The target is a sulfurtransferase TusA family protein from Asticcacaulis.

Target sequence: MNEPEHFIDARGHRCPVPTLKLRKYLESLSAEAQVTLWADDPMVQIDVPHFCIKNNYILESSYKTDEFWVFVVTCAPRIKPYLMGVTSV

Starting binder sequence: NNKFKKMSKEELIKEAKIALEILEKEYKSFEYSKDLAKAFDEIIKDFKKTGKLSKNQEMFFYLFISFVEEKIKKMLQ

In silico complex, binder last:
Amino acid sequence: MNEPEHFIDARGHRCPVPTLKLRKYLESLSAEAQVTLWADDPMVQIDVPHFCIKNNYILESSYKTDEFWVFVVTCAPRIKPYLMGVTSV
Amino acid sequence: NNKFKKMSKEELIKEAKIALEILEKEYKSFEYSKDLAKAFDEIIKDFKKTGKLSKNQEMFFYLFISFVEEKIKKMLQ
């Protein structure tokens, strides 16, 4: 599928900004979803996978274009009714 | 097609540890060195207990190796 529902363009930003944007976006989601992140700081190769491990998000895929990295991250389903605002950091 | 797909988990861990040693020796002022060593220890500890690497952990090692290889390539130029 080539239909990005959730997209963050973090090119031109240095770490930790790309993962801060990713975290904020993922924390706003209450259902399973995929977020696509574009970033060109080489350090994202370390920061993004580490962020996903620490916060229990699923790093679905990663690849480099000629110019920047693309990461696809899945937010796991969350328990909702009385637990609004539950996040992991 | 996928280099990651062809490596055993043990070989992936070995290659990632070699890459970490290279990074630490060549880039002593690398700010993430403590956090990286801690992340490696946690993943390897988990692997020793479970015999498994999660998809995230495999991707972490693969991307880390790629990062260090790119740094070495730039250093040699």
């Amino acid at each position: 599928m080539n239909e990005p529902e959730h997209f963050i363009d973090a090119r031109g930003h240095r770490c930790p900004v790309p993962t801060l944007k990713l975290r904020k976006y993922l924390e706003s989601l209450s259902a399973e979803a995929q977020v696509t992140l574009w970033a060109d700081d080489p350090m994202v190769q370390i920061d993004v996978p580490h962020f996903c491990i620490k916060n229990n998000y699923i790093l679905e895929s990663s690849y480099k274009t000629d110019e920047f990295w693309v990461f696809v991250v899945t937010c796991a389903p969350r328990i909702k009714p009385y637990l609004m605002g539950v996040t992991s950091v | 097609n996928n280099k990651f797909k062809k490596m055993s988990k043990e070989e992936l861990i070995k290659e990632a540890k070699i890459a970490l040693e290279i990074l630490e020796k060549e880039y002593k002022s690398f700010e993430y060195s403590k956090d990286l060593a801690k992340a490696f220890d946690e993943i390897i500890k988990d692997f020793k207990k479970t015999g498994k690497l999660s998809k995230n952990q495999e991707m972490f090692f693969y991307l880390f190796i790629s990062f260090v290889e790119e740094k070495i390539k730039k250093m040699l130029q």

All structures and binding effects described here are computed, not measured.

The first trial, Q57N, is predicted to weaken binding greatly. In the parent, which for now is the starting design, Gln57 on helix 4 only grazes the target's Ile53. Asparagine keeps the amide on a shorter side chain, yet the variant cannot be placed reliably. So light a contact does not explain the loss.

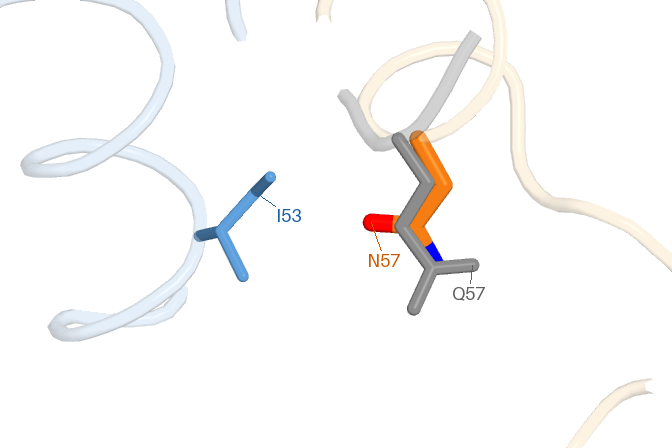
Q57N beside the target's Ile53, with the old side chain in gray, the new one in orange and target residues in blue. Each close-up shows one of several predicted models, with close polar atoms joined by dashes; the text follows the consensus of the predictions, so the two can differ.

With L63D, the modelled interaction gets much weaker. Leu63 on helix 4 rests against the target's Gln45, Pro49, Ser62 and Trp69, whereas the aspartate variant has no dependable binding mode. Burying a charge beside proline and tryptophan is probably costly.

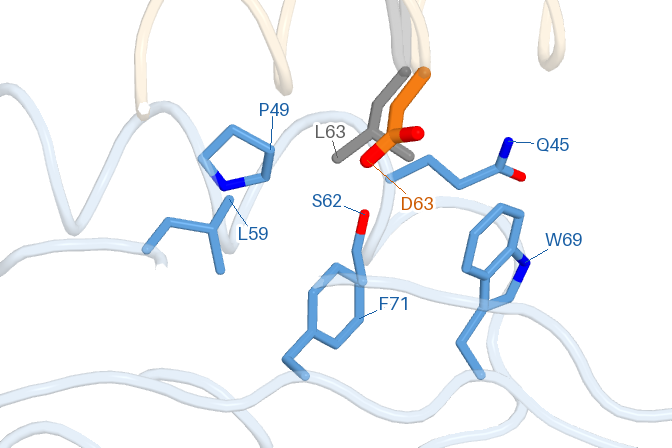
L63D, laid onto the parent's pose, near the target's Gln45, Pro49, Ser62 and Trp69.

Combining F60T, F64M and E70S sharply reduces predicted binding. In the parent's helix 4, Phe60 covers the target's Pro49, His50 and Ile53, Phe64 meets Ile46, and Glu70 forms a salt bridge with the target's Lys64. The variant gives up both rings and the charge, and its placement is uncertain. No single replacement can be blamed.

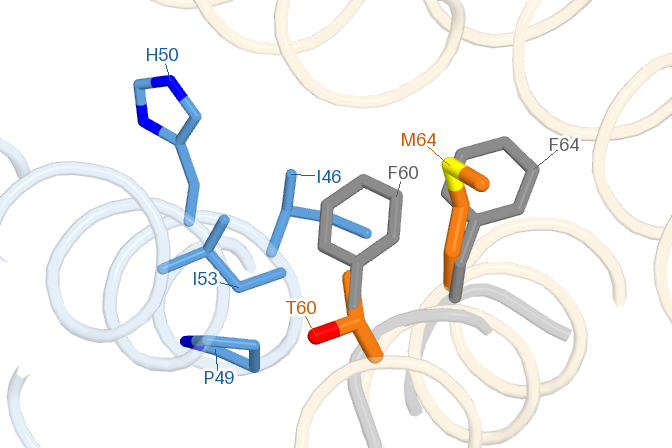
F60T and F64M with the target's Ile46, Pro49, His50 and Ile53.

F30M, L63F and E70D together are predicted to weaken binding severely, leaving no trustworthy model of the complex. The parent's loop residue Phe30 lies on the target's Met43 and Ile46. Methionine removes that ring, phenylalanine may crowd the site of Leu63, and aspartate has less reach toward the target's Lys64. Any of these could contribute.

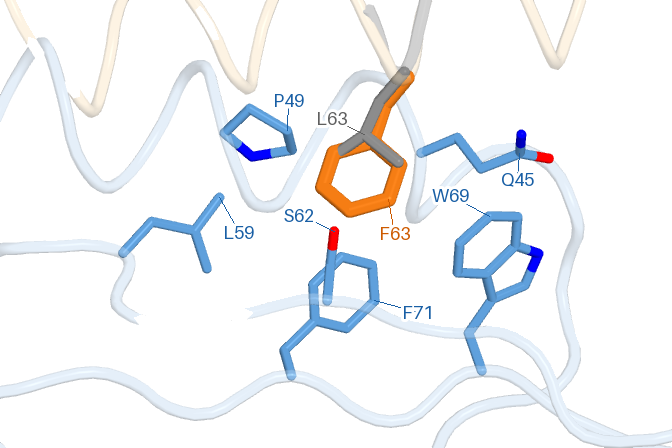
L63F, superimposed on the parent's pose, among the target's Gln45, Pro49, Ser62 and Trp69.

Predicted binding is reduced by K55M. Lys55 on helix 4 lies against the target's strand residue Glu60, forming a salt bridge with it and a hydrogen bond to its backbone. Methionine has no charged amino group and merely brushes the target's Leu59, which suggests that the polar interactions matter here.

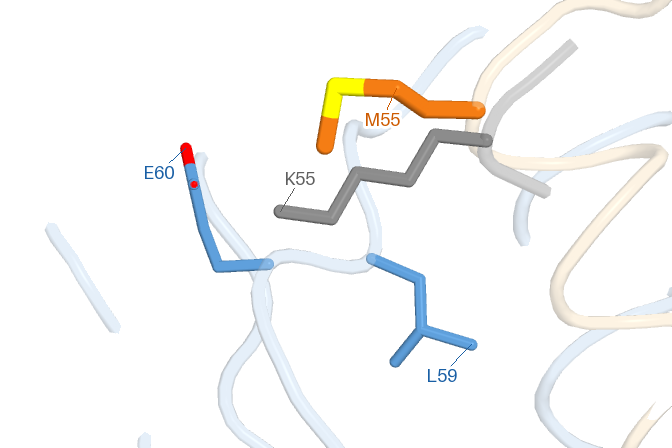
K55M next to the target's Leu59 and Glu60.

The modelled interaction becomes far weaker with L36V, M59Y and E70Y. In the parent, Leu36 on helix 3 skims the target's Ile46, while Met59 on helix 4 fits against the target's Leu59, Ser61 and Ser62. Tyrosine may be too bulky at binder position 59, and at 70 it cannot form a salt bridge. The variant's position is unresolved and the effects cannot be separated.

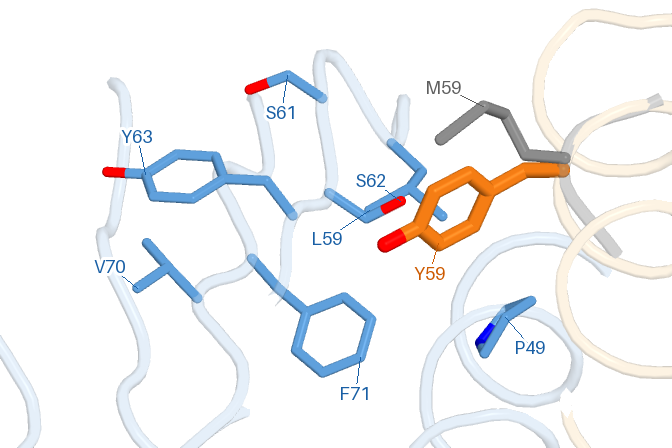
M59Y, laid onto the parent's pose, near the target's Pro49, Leu59, Ser61 and Ser62.

F67Y leaves predicted binding essentially unchanged. Either ring at this helix 4 position sits on the target's Pro42, Met43, Gln45 and Ile46, so the hydroxyl seems to be tolerated. The binder's Ser66 and Glu70 gain hydrogen bonds to the target's Gln45 without clear benefit, and the parent stays.

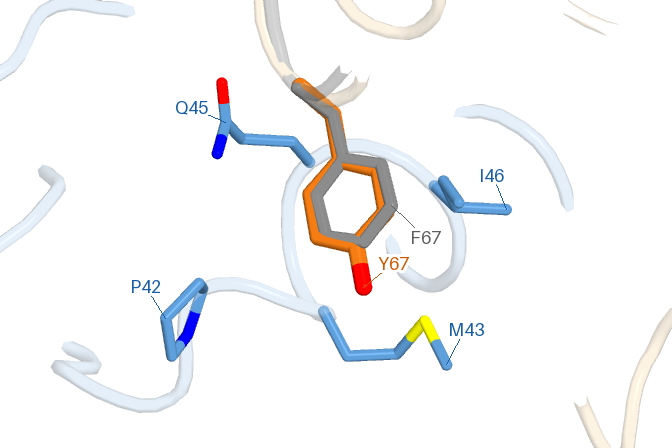
F67Y against the target's Pro42, Met43, Gln45 and Ile46.

F64H is predicted to weaken binding drastically. The parent's Phe64 presses on the target's Ile46, but with histidine no convincing complex emerges. A polar ring is probably a poor partner for this hydrocarbon side chain.

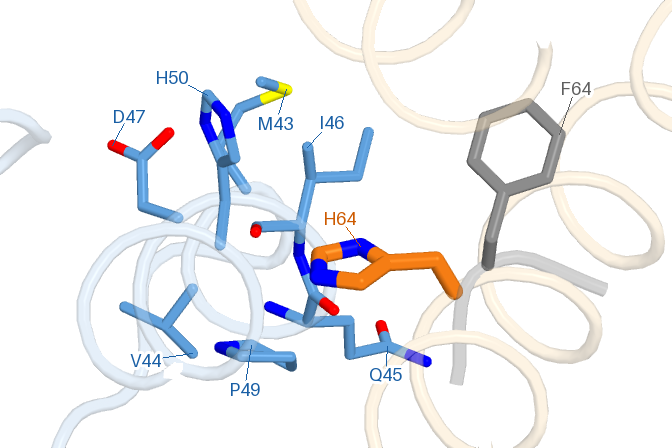
F64H, overlaid on the parent's pose, with the target's Ile46 and neighbours including Met43, Pro49 and His50.

With L63G, the modelled interaction gets stronger, and this variant becomes the parent. Leucine's packing on the target's Gln45, Pro49, Ser62 and Trp69 gives way to faint contact with Gln45 and Ile46. Elsewhere, the binder's Asn56 now meets the target's Ile53 and Glu70 meets Trp69, while Phe67 leaves Gln45. Glycine usually destabilizes a helix, but removing the side chain may let this one settle better on the target. A cramped site that disfavors charge would also fit the aspartate and phenylalanine trials.

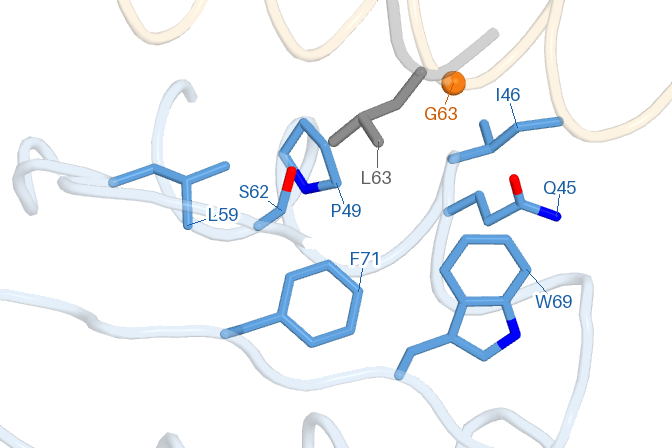
L63G with the target's Gln45, Ile46, Pro49, Ser62 and Trp69.

Y32L improves predicted binding and is carried forward. The loop residue Tyr32 lay on the target's Met43 in the starting design, but it has no consistent target contact in the current parent, and neither does leucine. The contacts do not account for the gain.

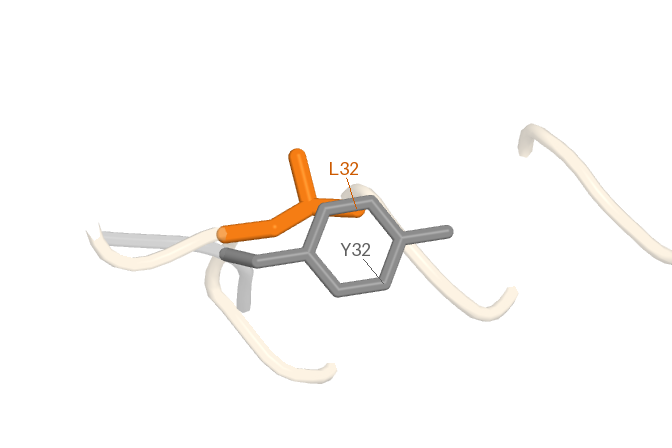
Y32L, with no target residue close enough to be drawn.

N56S, F60Y and F67S together greatly reduce predicted binding. The parent's Asn56 on helix 4 touches the target's Ile53 and hydrogen-bonds to the backbone of its Tyr57 and Leu59. Phe60 covers the target's Ile46, Pro49, His50 and Ile53, and Phe67 its Pro42, Met43 and Ile46. The variant finds no reliable placement. Serine may be too short at 56 or 67, or the hydroxyl unwelcome at 60.

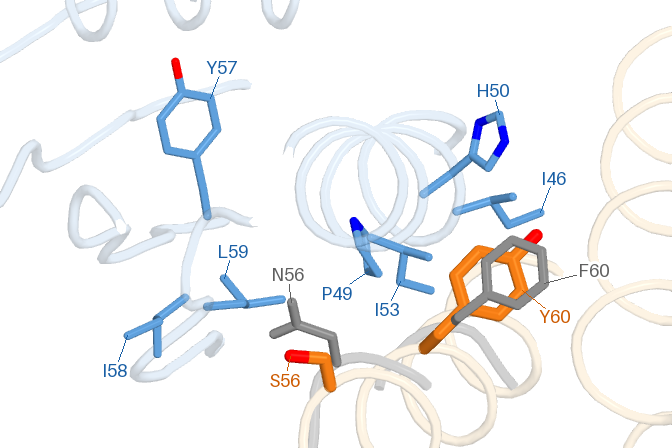
F60Y and N56S, laid onto the parent's pose, near the target's Ile46, His50, Ile53, Tyr57 and Leu59.

The modelled interaction stays about the same with L36M, which is not kept. The parent's Leu36 now rests on the target's Ile46 and His50, and the longer methionine also reaches Met43 and Asp47. Broader nonpolar contact alone apparently adds little here.

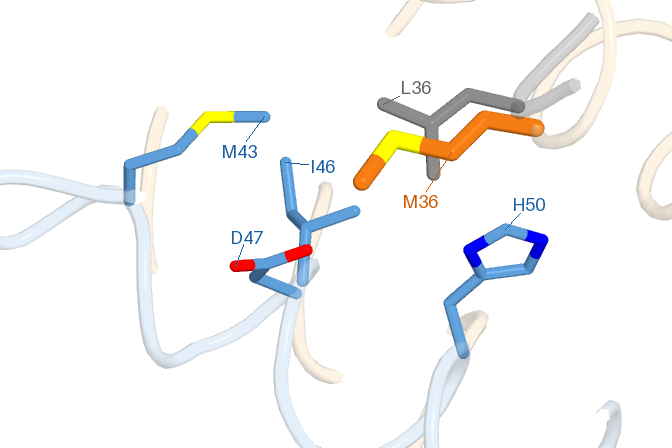
L36M beside the target's Met43, Ile46, Asp47 and His50.

L36H, A39D and Y62V together are predicted to strengthen binding, and all three pass into the parent. On helix 3, His36 gives up leucine's contact with the target's Ile46, but stays against His50 and hydrogen-bonds to both Asp47 and His50. Where Ala39 hardly reached the target's His50, Asp39 lies against it, hydrogen-bonds to it and forms a salt bridge with the target's Lys54. Neither tyrosine nor valine at binder position 62 has a lasting target contact. The new polar network is a plausible cause, though no replacement is tested alone.

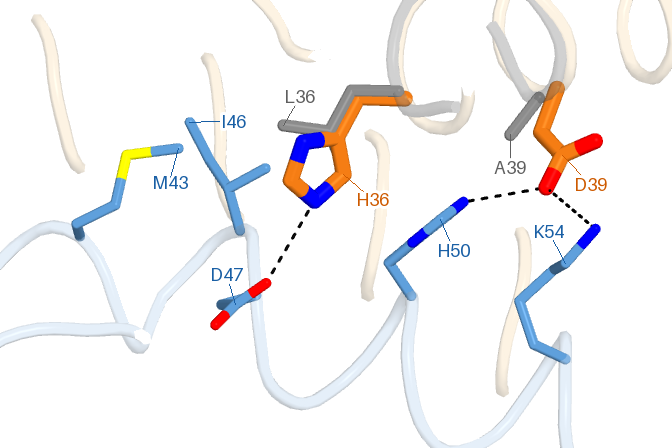
L36H and A39D with the target's Ile46, Asp47, His50 and Lys54.

L23F makes no appreciable difference to predicted binding and is dropped. Leu23 on helix 2 has no regular contact with the target, while phenylalanine reaches its Met43 and Ile46. The binder's Phe67 already covers these residues, so another ring may be redundant.

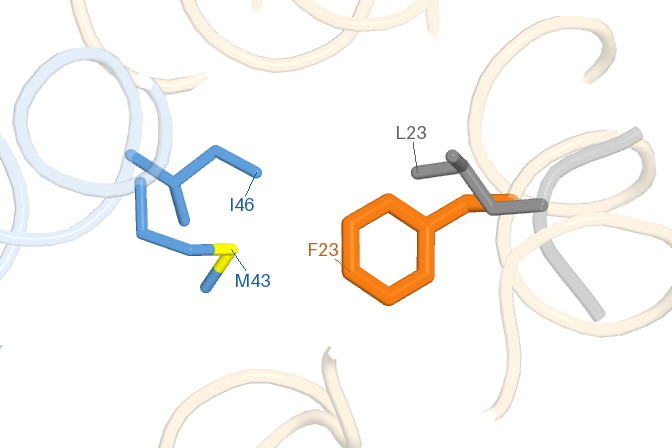
L23F near the target's Met43 and Ile46.

After F64L, predicted binding is about level, and the parent keeps Phe64. Leucine lies against the target's Ile46 just as phenylalanine does. Taken with the histidine trial, this suggests that the position needs hydrophobicity more than an aromatic ring.

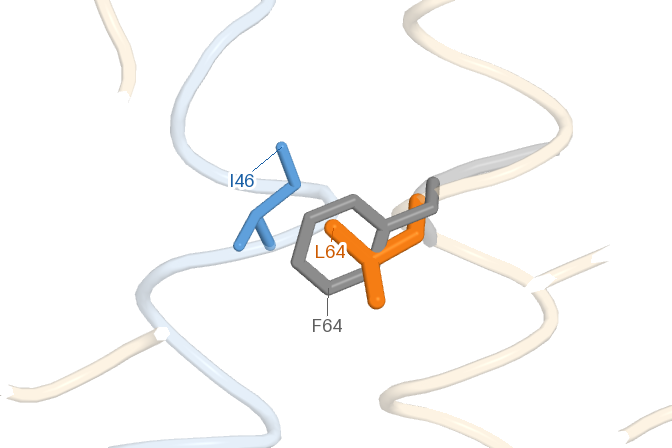
F64L against the target's Ile46.

With F60L, the modelled interaction gets weaker. Leucine keeps phenylalanine's contacts with the target's Ile46, His50 and Ile53 and adds Pro49, but the binder's Asn56 loses its packing on the target's Cys52. The broad, flat ring may fit this helix face better and hold its neighbours in place.

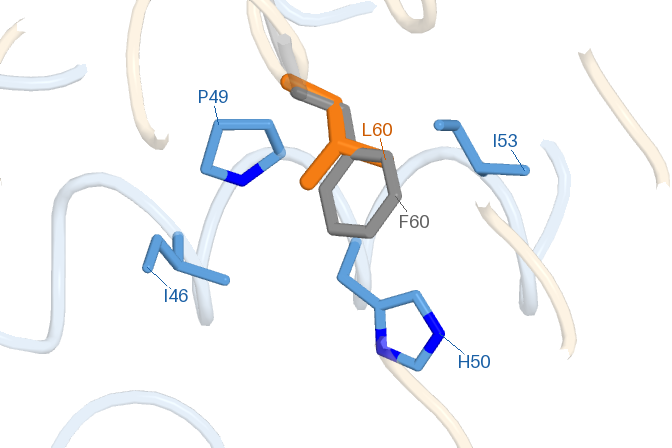
F60L among the target's Ile46, Pro49, His50 and Ile53.

D35A, F67A and E70N in combination reduce predicted binding. Binder position 35 on helix 3 only brushes the target's His50 with either residue. Ala67 loses the ring's packing on the target's Pro42, Met43 and Ile46, making just slight contact with Gln45 and Ile46. Asn70 stays on the target's Trp69 but loses the salt bridge to its Lys64. The missing ring and charge are likely causes, in unknown proportion.

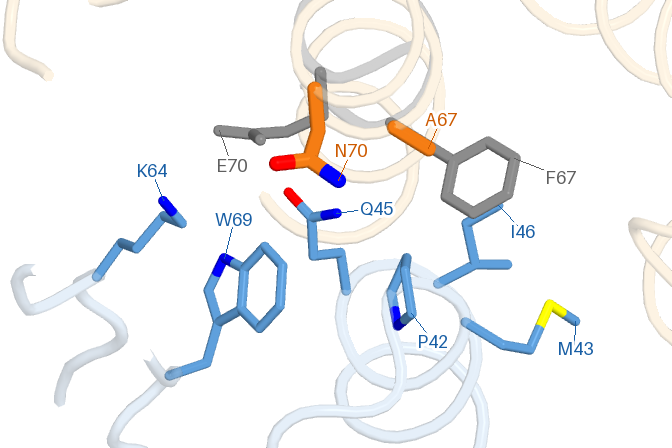
E70N and F67A with the target's Pro42, Met43, Ile46, Lys64 and Trp69.

The best design overall carries Y32L, L36H, A39D, Y62V and L63G. Its interface is modelled with confidence, and its predicted binding is much stronger than that of the starting design.

Final binder sequence: NNKFKKMSKEELIKEAKIALEILEKEYKSFELSKDHAKDFDEIIKDFKKTGKLSKNQEMFFVGFISFVEEKIKKMLQ

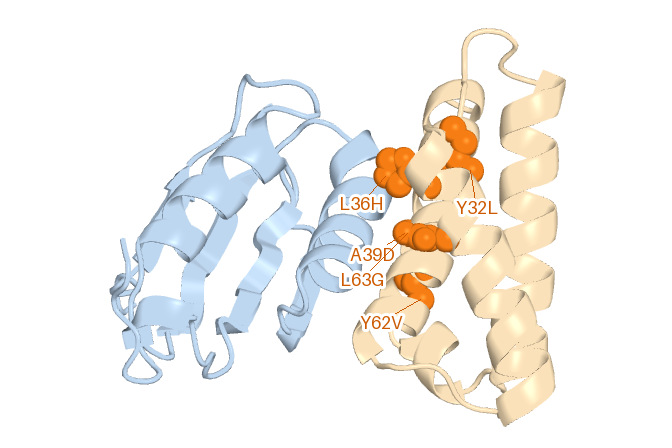
The whole final complex, with the target in pale blue, the binder in pale orange and side chains that differ from the start as orange spheres.

The predictions favor a binder that lays hydrophobic side chains from helix 4 along the target's helical surface from Pro42 to Ile53. Binder position 60 prefers phenylalanine to leucine, 64 accepts either, and 67 accepts phenylalanine or tyrosine. Between them, position 63 does best with glycine, and Met59 bridges the target's Pro49, Leu59 and Ser62.

Around this core, the favored design uses matched polar groups. The binder's Lys55 and Asn56 hydrogen-bond to the target's backbone, and Glu70 pairs with the target's Lys64. On helix 3, His36 and Asp39, introduced together with Val62, engage the target's Asp47, His50 and Lys54. Leucine is preferred to tyrosine at binder position 32, for unclear reasons.

The predictions argue against aspartate at binder position 63, histidine at 64, methionine at 55 and shortening Gln57 to asparagine. Combined trials suggest, less firmly, avoiding a bulky ring at 59 or 63, a small residue at 67 and loss of the charge at 70. Extra nonpolar contact with the target's Met43 from position 23 or 36 brings no clear predicted gain.